Mutating a minibinder against the molybdopterin synthase catalytic subunit

The starting design is a 93-residue minibinder that lays its beta sheet and neighboring loops against the molybdopterin synthase catalytic subunit from an unclassified Desulfobacterales bacterium. All structures and outcomes here are computed, and none comes from an experiment.

Target: MDPASMIHAIKQDPRYPECGMILCHNGVVRGRSLSGRPVSALDVKVDRNRLEDILAEQRQRPGIIDIIADIREGLLQQGEDIMVVVIAGSTRKKALPVLSEVIDRIKKEVVNETEYFG

Starting design: MKKKEEDLNGLKPGLAYFAIYLRKRENVEEEIKKIKELILSFDVVAVRMVPLGEYYLVFFFVVEAEKAEEIGEKIKKRVEELRGKKVRLRRLQ

Co-folded model of the target and the binder:
């Protein structure tokens, strides 16, 4: 995945002069589950239509210039990228809550993750 | 008609701004050239192509606002014909 290219695309967007900050979330396959078990792989399924619906909704929030996302599908090994979400916003105060909600909704409504241990 | 990337640096009154998104395919450099030339064959003020992550390209283009609906839809349709699949067009302003 290429977060730097996604940030660069924001900087080339005609709306960039309205941008006060860019946030980037890069989810990766953890070496341990939240319960502490060693994780060897993660199987990821993605609802692409639901993803686009969520991004379109969240782009309407005050202070959001754009939200772009890339999510890998299939069997991922420890340390591989799962997703990159980039938000271009006017201010930190407006953009941070949106990033938090976008990530939560992606995890709840877009991705189905199955951890493999060992 | 003169095409200048400077017209894509910020939003100006009387202009409409678009982004069209394409997944990368084989012979990416040749396809970029074809798509850019296709967009420029319309009465556009400027066009800029930018890589978008690992798998996508975005073409930003700008037209006079009074022509926006006509030209935006025509460009989308022509790009879809060239690609043989649907593409996403967004109006940014």
């Amino acid at each position: 995945m290429d977060p730097a290219s996604m940030i660069h695309a924001i900087k080339q967007d005609p709306r960039y002069p309205e941008c006060g900050m860019i946030l980037c979330h890069n989810g990766v396959v953890r070496g341990r589950s939240l319960s502490g078990r060693p994780v060897s792989a993660l199987d990821v399924k993605v609802d692409r239509n639901r993803l686009e619906d969520i991004l379109a909704e969240q782009r309407q929030r005050p202070g959001i210039i754009d939200i772009i996302a890339d999510i890998r599908e299939g069997l991922l090994q420890q340390g591989e990228d799962i997703m990159v979400v980039v938000i271009a916003g006017s201010t930190r105060k407006k953009a941070l809550p949106v990033l938090s909600e976008v990530i939560d909704r992606i995890k709840k409504e877009v991705v189905n993750e199955t951890e493999y241990f060992g | 008609m003169k095409k200048k990337e400077e017209d894509l640096n910020g939003l100006k009154p009387g202009l409409a701004y678009f982004a069209i998104y394409l997944r990368k395919r084989e012979n990416v450099e040749e396809e970029i050239k074809k798509i850019k030339e296709l967009i420029l064959s319309f009465d556009v003020v400027a066009v800029r192509m930018v890589p978008l992550g690992e798998y996508y390209l975005v073409f930003f283009f700008v037209v006079e606002a009074e022509k926006a609906e006509e030209i935006g839809e025509k460009i989308k349709k022509r790009v879809e014909e060239l690609r043989g699949k649907k593409v996403r067009l967004r109006r940014l302003q």

The binder's Leu8, Leu11, Tyr17 and Phe60 gather around Pro14 in a target loop, while its Arg48 and Val50 meet the helix just before that loop. Farther out, binder Glu54, Arg88 and Arg90 form salt bridges with target Arg72, Glu52 and Asp66, respectively. Each variant mutates the binder and is compared with the baseline, the best design so far.

What does G10S+Y55F do? Binder Gly10 makes a backbone hydrogen bond with target Pro14, and binder Tyr55 rests on target Asp70.

Prediction: The pair is harmless, and the baseline stays. Ser10 only grazes target Pro14 and Pro17, and Phe55 grazes Asp70. Binder Leu11 takes over the backbone bond to Pro14, which may compensate.

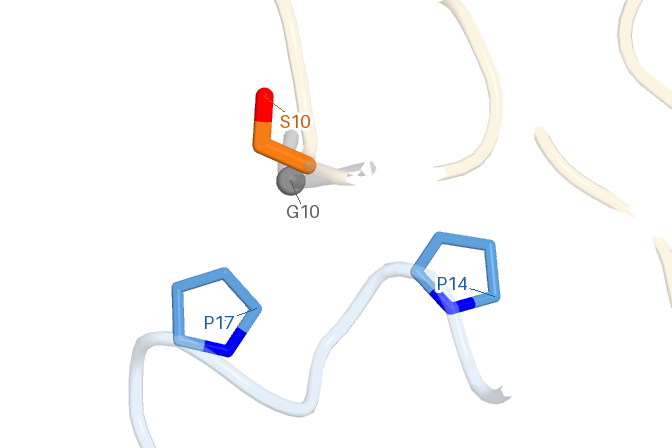
G10S near target Pro14 and Pro17, with the old side chain gray, the new one orange and target residues blue. Only one of the repeated predictions is pictured each time, with dashes for its possible hydrogen bonds; the text follows the consensus of the predictions, so the two can differ.

How does Y55F+R88F fare? Besides the Tyr55 mutation beside target Asp70, it replaces a binder loop arginine that pairs with target Glu52 and lies near Arg59.

Prediction: Affinity falls. Phe55 still leans on Asp70, but Phe88 finds no lasting partner. An aromatic ring may suit this charged patch poorly, though the mutations are not separated here.

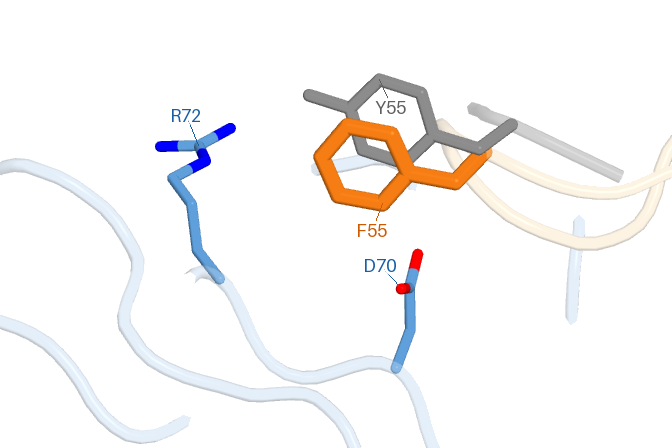
Y55F with target Asp70 and Arg72.

What about Y55F alone, which removes the hydroxyl from the ring lying on target Asp70?

Prediction: The score is about level. Phe55 contacts Asp70 only lightly, and binder Glu54 reaches target Met1. The hydroxyl seems dispensable, which points to R88F as the likelier cause of the previous loss.

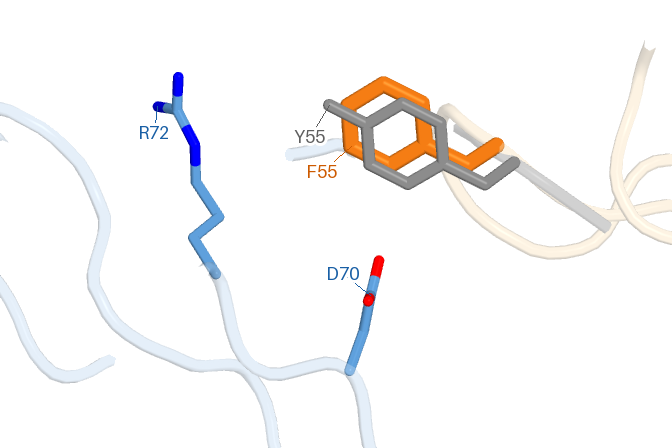
Y55F beside target Asp70 and Arg72.

What follows from V50I? Binder Val50 sits on a strand, against Ala9 and Gln12 of the target helix.

Prediction: Affinity drops steeply. Ile50 keeps those partners and binder Leu52 meets target Ile68, but binder Gly53 loses its backbone hydrogen bond to target Ser5. The extra bulk may push strand and helix apart.

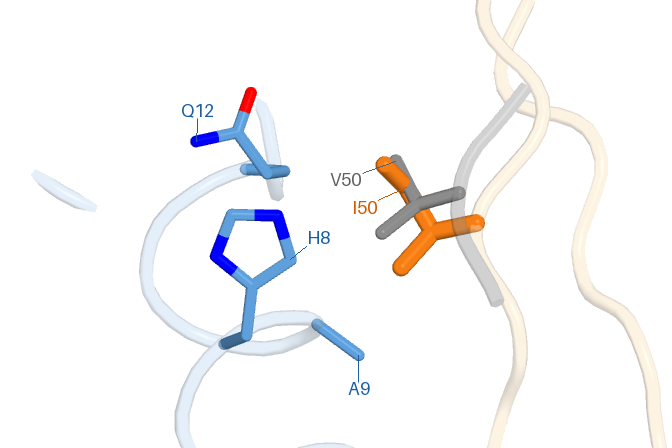
V50I with target His8, Ala9 and Gln12.

How does R90K compare? Binder Arg90, on a strand, pairs with target Asp66, lies against Arg59 and is also near Arg15.

Prediction: It is inferior by the score. Lys90 loses the salt bridge and packing yet stays near both target arginines. In this setting it probably keeps the repulsion without the attraction.

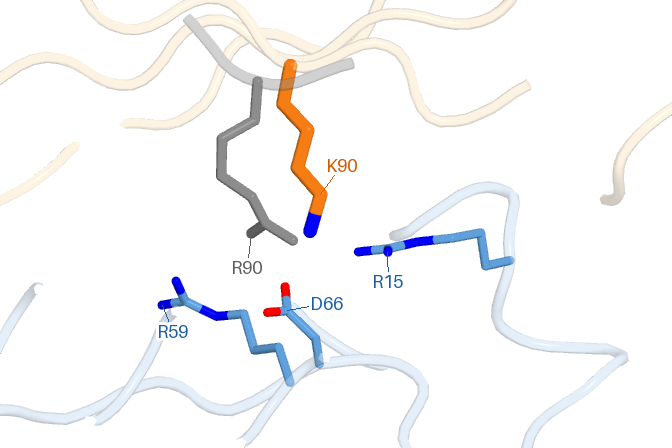
R90K with target Arg15, Arg59 and Asp66.

What happens with L11G, at a binder loop leucine that covers target Pro14 and Arg15?

Prediction: The mutation is very harmful, and no reliable bound structure emerges. Glycine likely removes important nonpolar contact and loosens the loop.

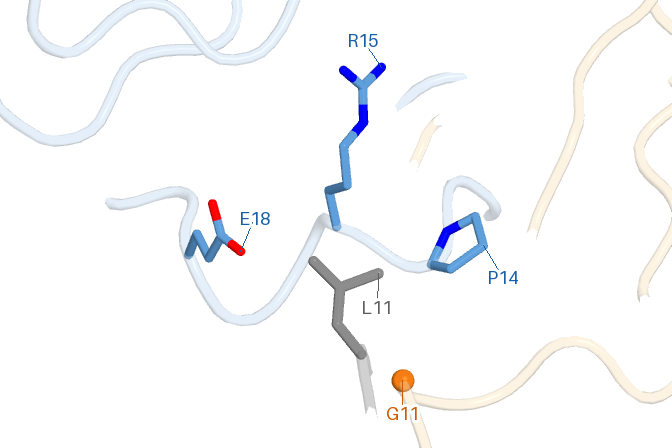
L11G with target Pro14, Arg15 and Glu18.

What does R48E bring? The binder's strand residue Arg48 lies along target Gln12 and hydrogen-bonds to its backbone.

Prediction: Affinity falls sharply, and the binder cannot be placed with confidence. A plausible reason is that glutamate cannot donate a hydrogen bond to a backbone carbonyl.

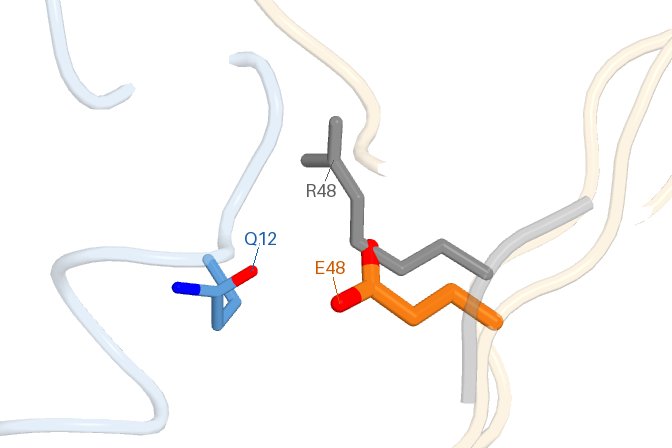
R48E with target Gln12.

Does N9D matter? Asn9, in the binder's first helix, just brushes target Pro14.

Prediction: Affinity is essentially unchanged. Asp9 is equally peripheral, so its charge probably has little to act on.

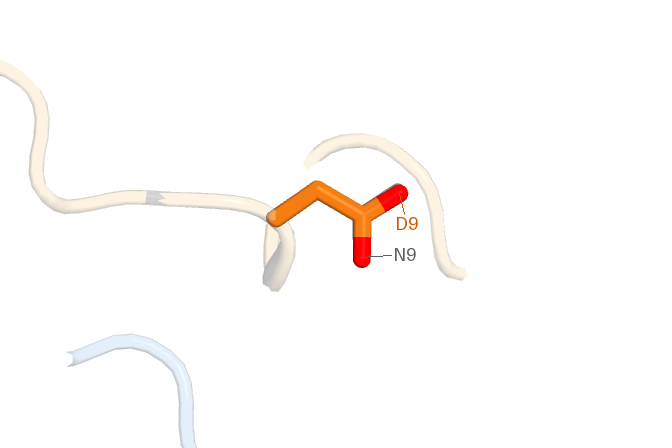
N9D, with no target residue close enough to draw.

And R48K, which keeps a positive charge where binder Arg48 meets the backbone of target Gln12?

Prediction: It is expected to reduce affinity. Lys48 hydrogen-bonds to Gln12, but the backbone bond and packing are gone, and binder Leu8 leaves target Pro14. Arginine's reach and flat guanidinium group seem to matter beyond charge.

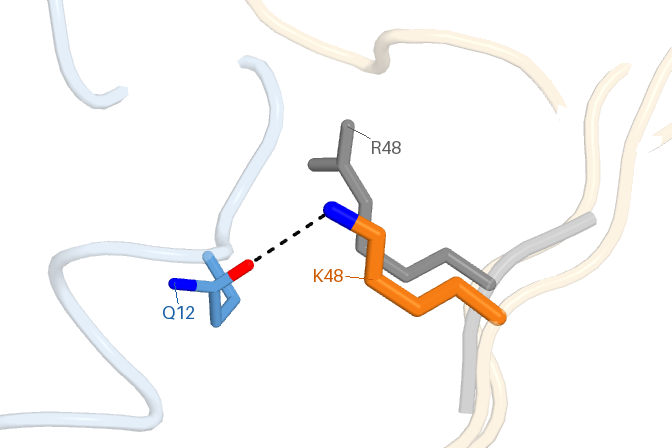
R48K with target Gln12.

Where does V50A+R88A land? Binder Val50 touches target Ala9 and Gln12, and binder Arg88 pairs with target Glu52.

Prediction: It roughly ties with the baseline. Ala50 keeps both partners, binder Leu52 joins it on Ala9, and Ala88 makes no steady contact. Unless the effects cancel, the Glu52 salt bridge is dispensable, so its loss alone would not explain R88F.

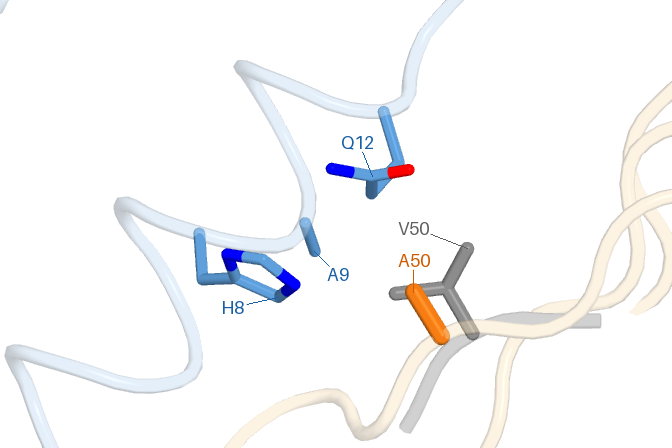
V50A with target His8, Ala9 and Gln12.

What is the effect of Y55S+F60I? Binder Tyr55 touches target Asp70, while the strand residue Phe60 spans target Gln12, Asp13 and Pro14.

Prediction: The pair is strongly harmful and yields no dependable complex. Two rings leave the interface together, so neither mutation can be singled out.

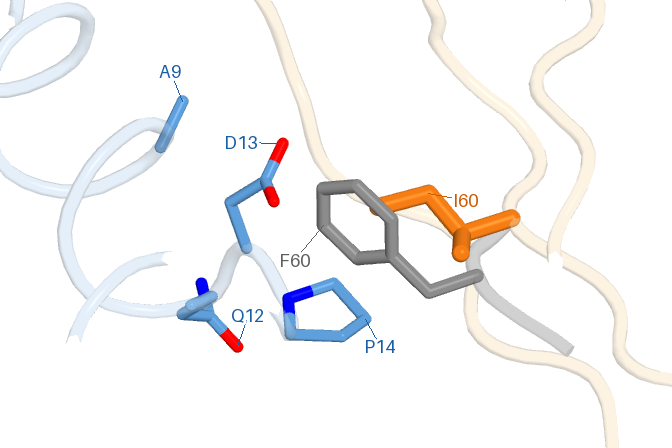
F60I with target Ala9, Gln12, Asp13 and Pro14.

What does F60V do by itself, at the same ring over target Gln12, Asp13 and Pro14?

Prediction: Affinity plunges, again without a trustworthy binding position. Valine and isoleucine both branch next to the backbone, a shape that may fit poorly here.

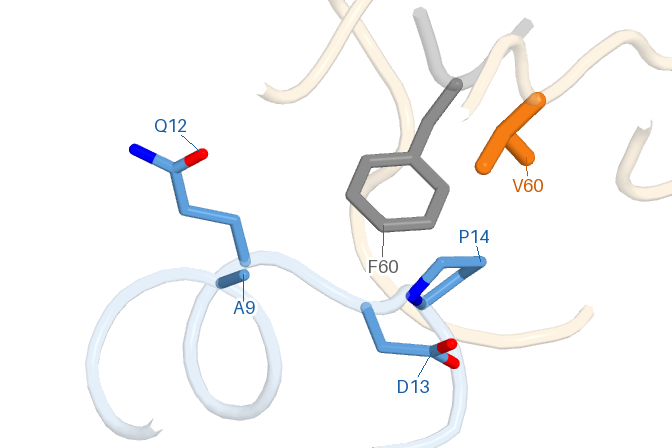
F60V with target Ala9, Gln12, Asp13 and Pro14.

How does K3N turn out? Lys3, near the binder's amino terminus, has no stable contact with the target.

Prediction: It is helpful and becomes the baseline. Asn3 makes no stable contact either, although binder Leu52 now touches target Met6 and binder Glu54 touches Met1. The contacts do not explain how the mutation helps.

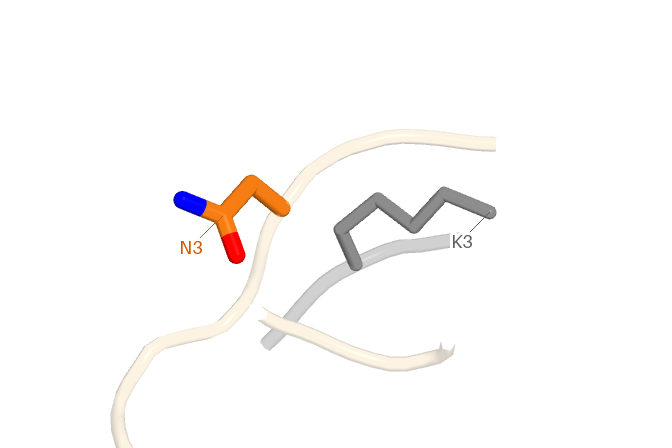
K3N, with no target residue near enough to show.

What comes of V58K? Val58 lies on the same binder strand as Phe60 and does not steadily touch the target.

Prediction: Affinity rises, and the mutation is carried forward. Lys58 forms salt bridges with target Asp13 and Asp66, probably because it is long enough to reach these acids. The binder appears to shift: its Tyr21 gains target Arg59 and Asp66, while its Pro51 loses a hydrogen bond to target Ser5 and its Arg48 no longer packs against Gln12.

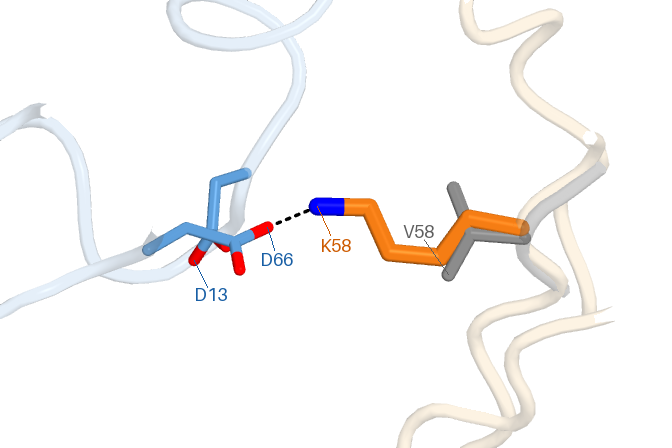
V58K with target Asp13 and Asp66, the old binder laid onto the new pose.

How does P51F+Y55N perform? Binder Pro51 skims target Ala9. Binder Tyr55 now lies against target Arg48, Ile71 and Arg72, with a backbone hydrogen bond to Asp70.

Prediction: The variant scores below the baseline. Phe51 still only skims Ala9, and Asn55 hydrogen-bonds to Asp70 but lacks the ring's packing. That loss may be responsible, though replacing the proline could contribute.

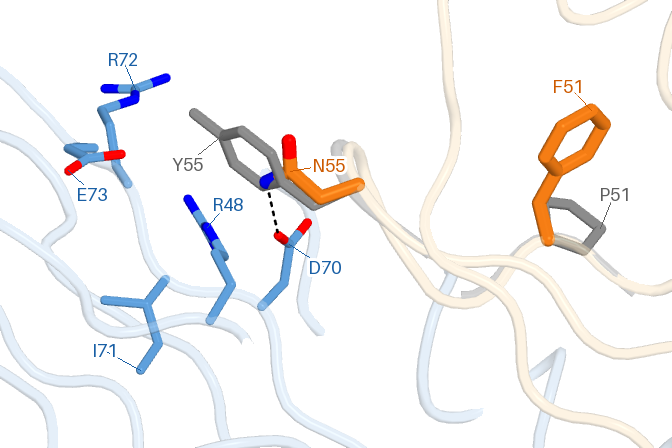
Y55N and P51F with target Arg48, Asp70, Ile71, Arg72 and Glu73.

What does G10S+R90K do on this baseline? Binder Gly10 bonds to the backbone of target Pro14. Binder Arg90 pairs with target Asp66, bonds to the backbones of Arg59 and Ile65, and sits near the charges of Arg15 and Arg59.

Prediction: The pair is expected to enhance affinity and joins the baseline. Ser10 brushes target Pro14 and Pro17. Lys90 gives up Asp66 and Ile65 but keeps the Arg59 backbone bond, and of the two positive charges only Arg15 stays close. With binder Lys58 serving Asp66, lysine may cost less than before, but neither mutation is tested alone here.

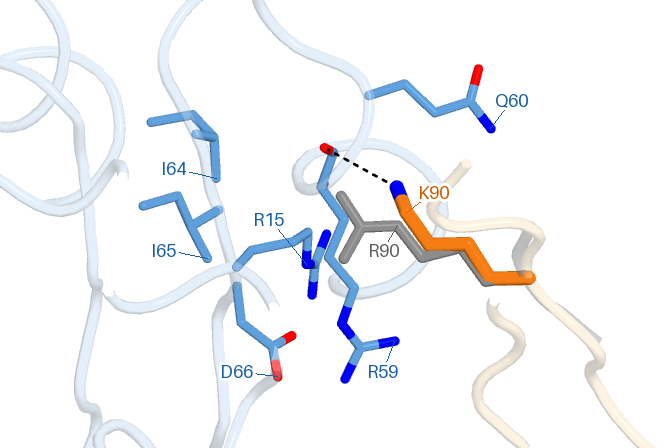
R90K with target Arg15, Arg59, Gln60, Ile64, Ile65 and Asp66.

What about F60N+R88K? Binder Phe60 covers target Asp13 and Pro14. Binder Arg88 now pairs with target Asp53 and touches Ala56.

Prediction: Affinity holds about steady, so the baseline is unchanged. Lys88 preserves the arginine's contacts, Asn60 touches only Pro14, and binder Leu8 returns to Pro14. Asparagine's flat amide may fit where branched side chains did not, or the newer contacts may make the ring less necessary.

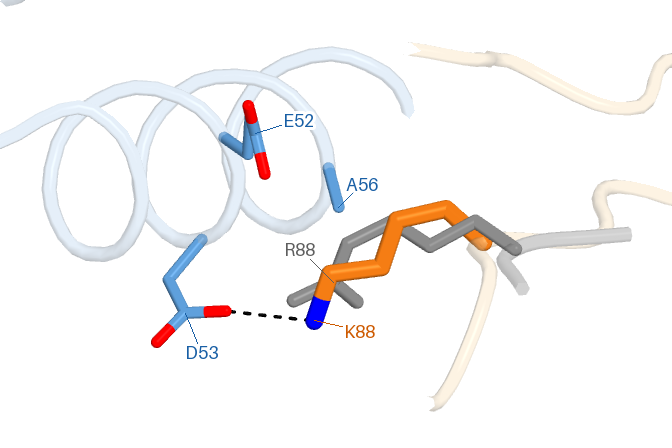
R88K with target Glu52, Asp53 and Ala56.

How does L11F fare? Binder Leu11 lies on target Pro14 and Arg15 and now has a backbone hydrogen bond with Pro14.

Prediction: The mutation is harmful. Phe11 keeps both partners but loses the hydrogen bond, perhaps because the larger ring displaces the loop.

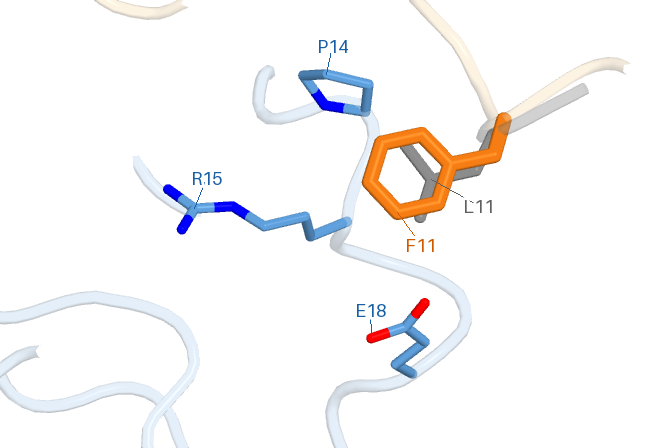
L11F with target Pro14, Arg15 and Glu18.

The best design overall carries K3N+G10S+V58K+R90K. It is far superior to the start by the score, and its interface is modelled with confidence.

Final design: MKNKEEDLNSLKPGLAYFAIYLRKRENVEEEIKKIKELILSFDVVAVRMVPLGEYYLKFFFVVEAEKAEEIGEKIKKRVEELRGKKVRLKRLQ

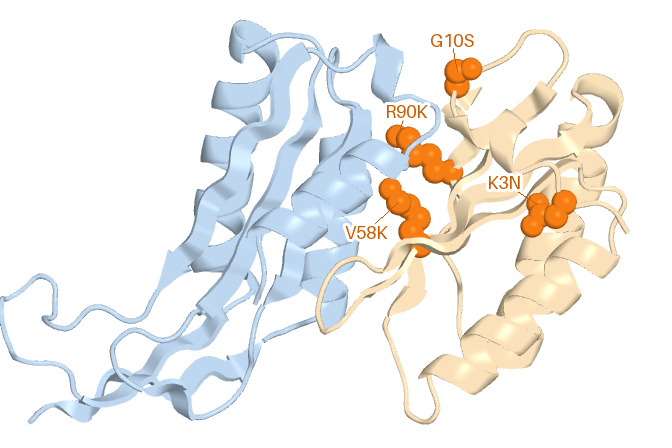
The final complex, with the target pale blue, the binder pale orange and side chains that differ from the start as orange spheres.

The predictions favor a binder that closely covers the target stretch from Ala9 to Arg15. That calls for leucine at binder position 11, arginine at 48 to reach the Gln12 backbone, a side chain no larger than valine at 50, and phenylalanine at 60, where asparagine is tolerated in a later pairing. They also favor lysine at 58 between target Asp13 and Asp66, and probably a ring at 55. Binder Tyr21, Arg23 and Tyr56 extend the final interface to target Asp66 and Glu52, but are never varied.

Asn3 is favored for unclear reasons, and Lys90 only alongside Ser10 on the later baseline. The predictions advise against glycine or phenylalanine at binder position 11, glutamate or lysine at 48, isoleucine at 50, valine and perhaps isoleucine at 60, and probably phenylalanine at 88.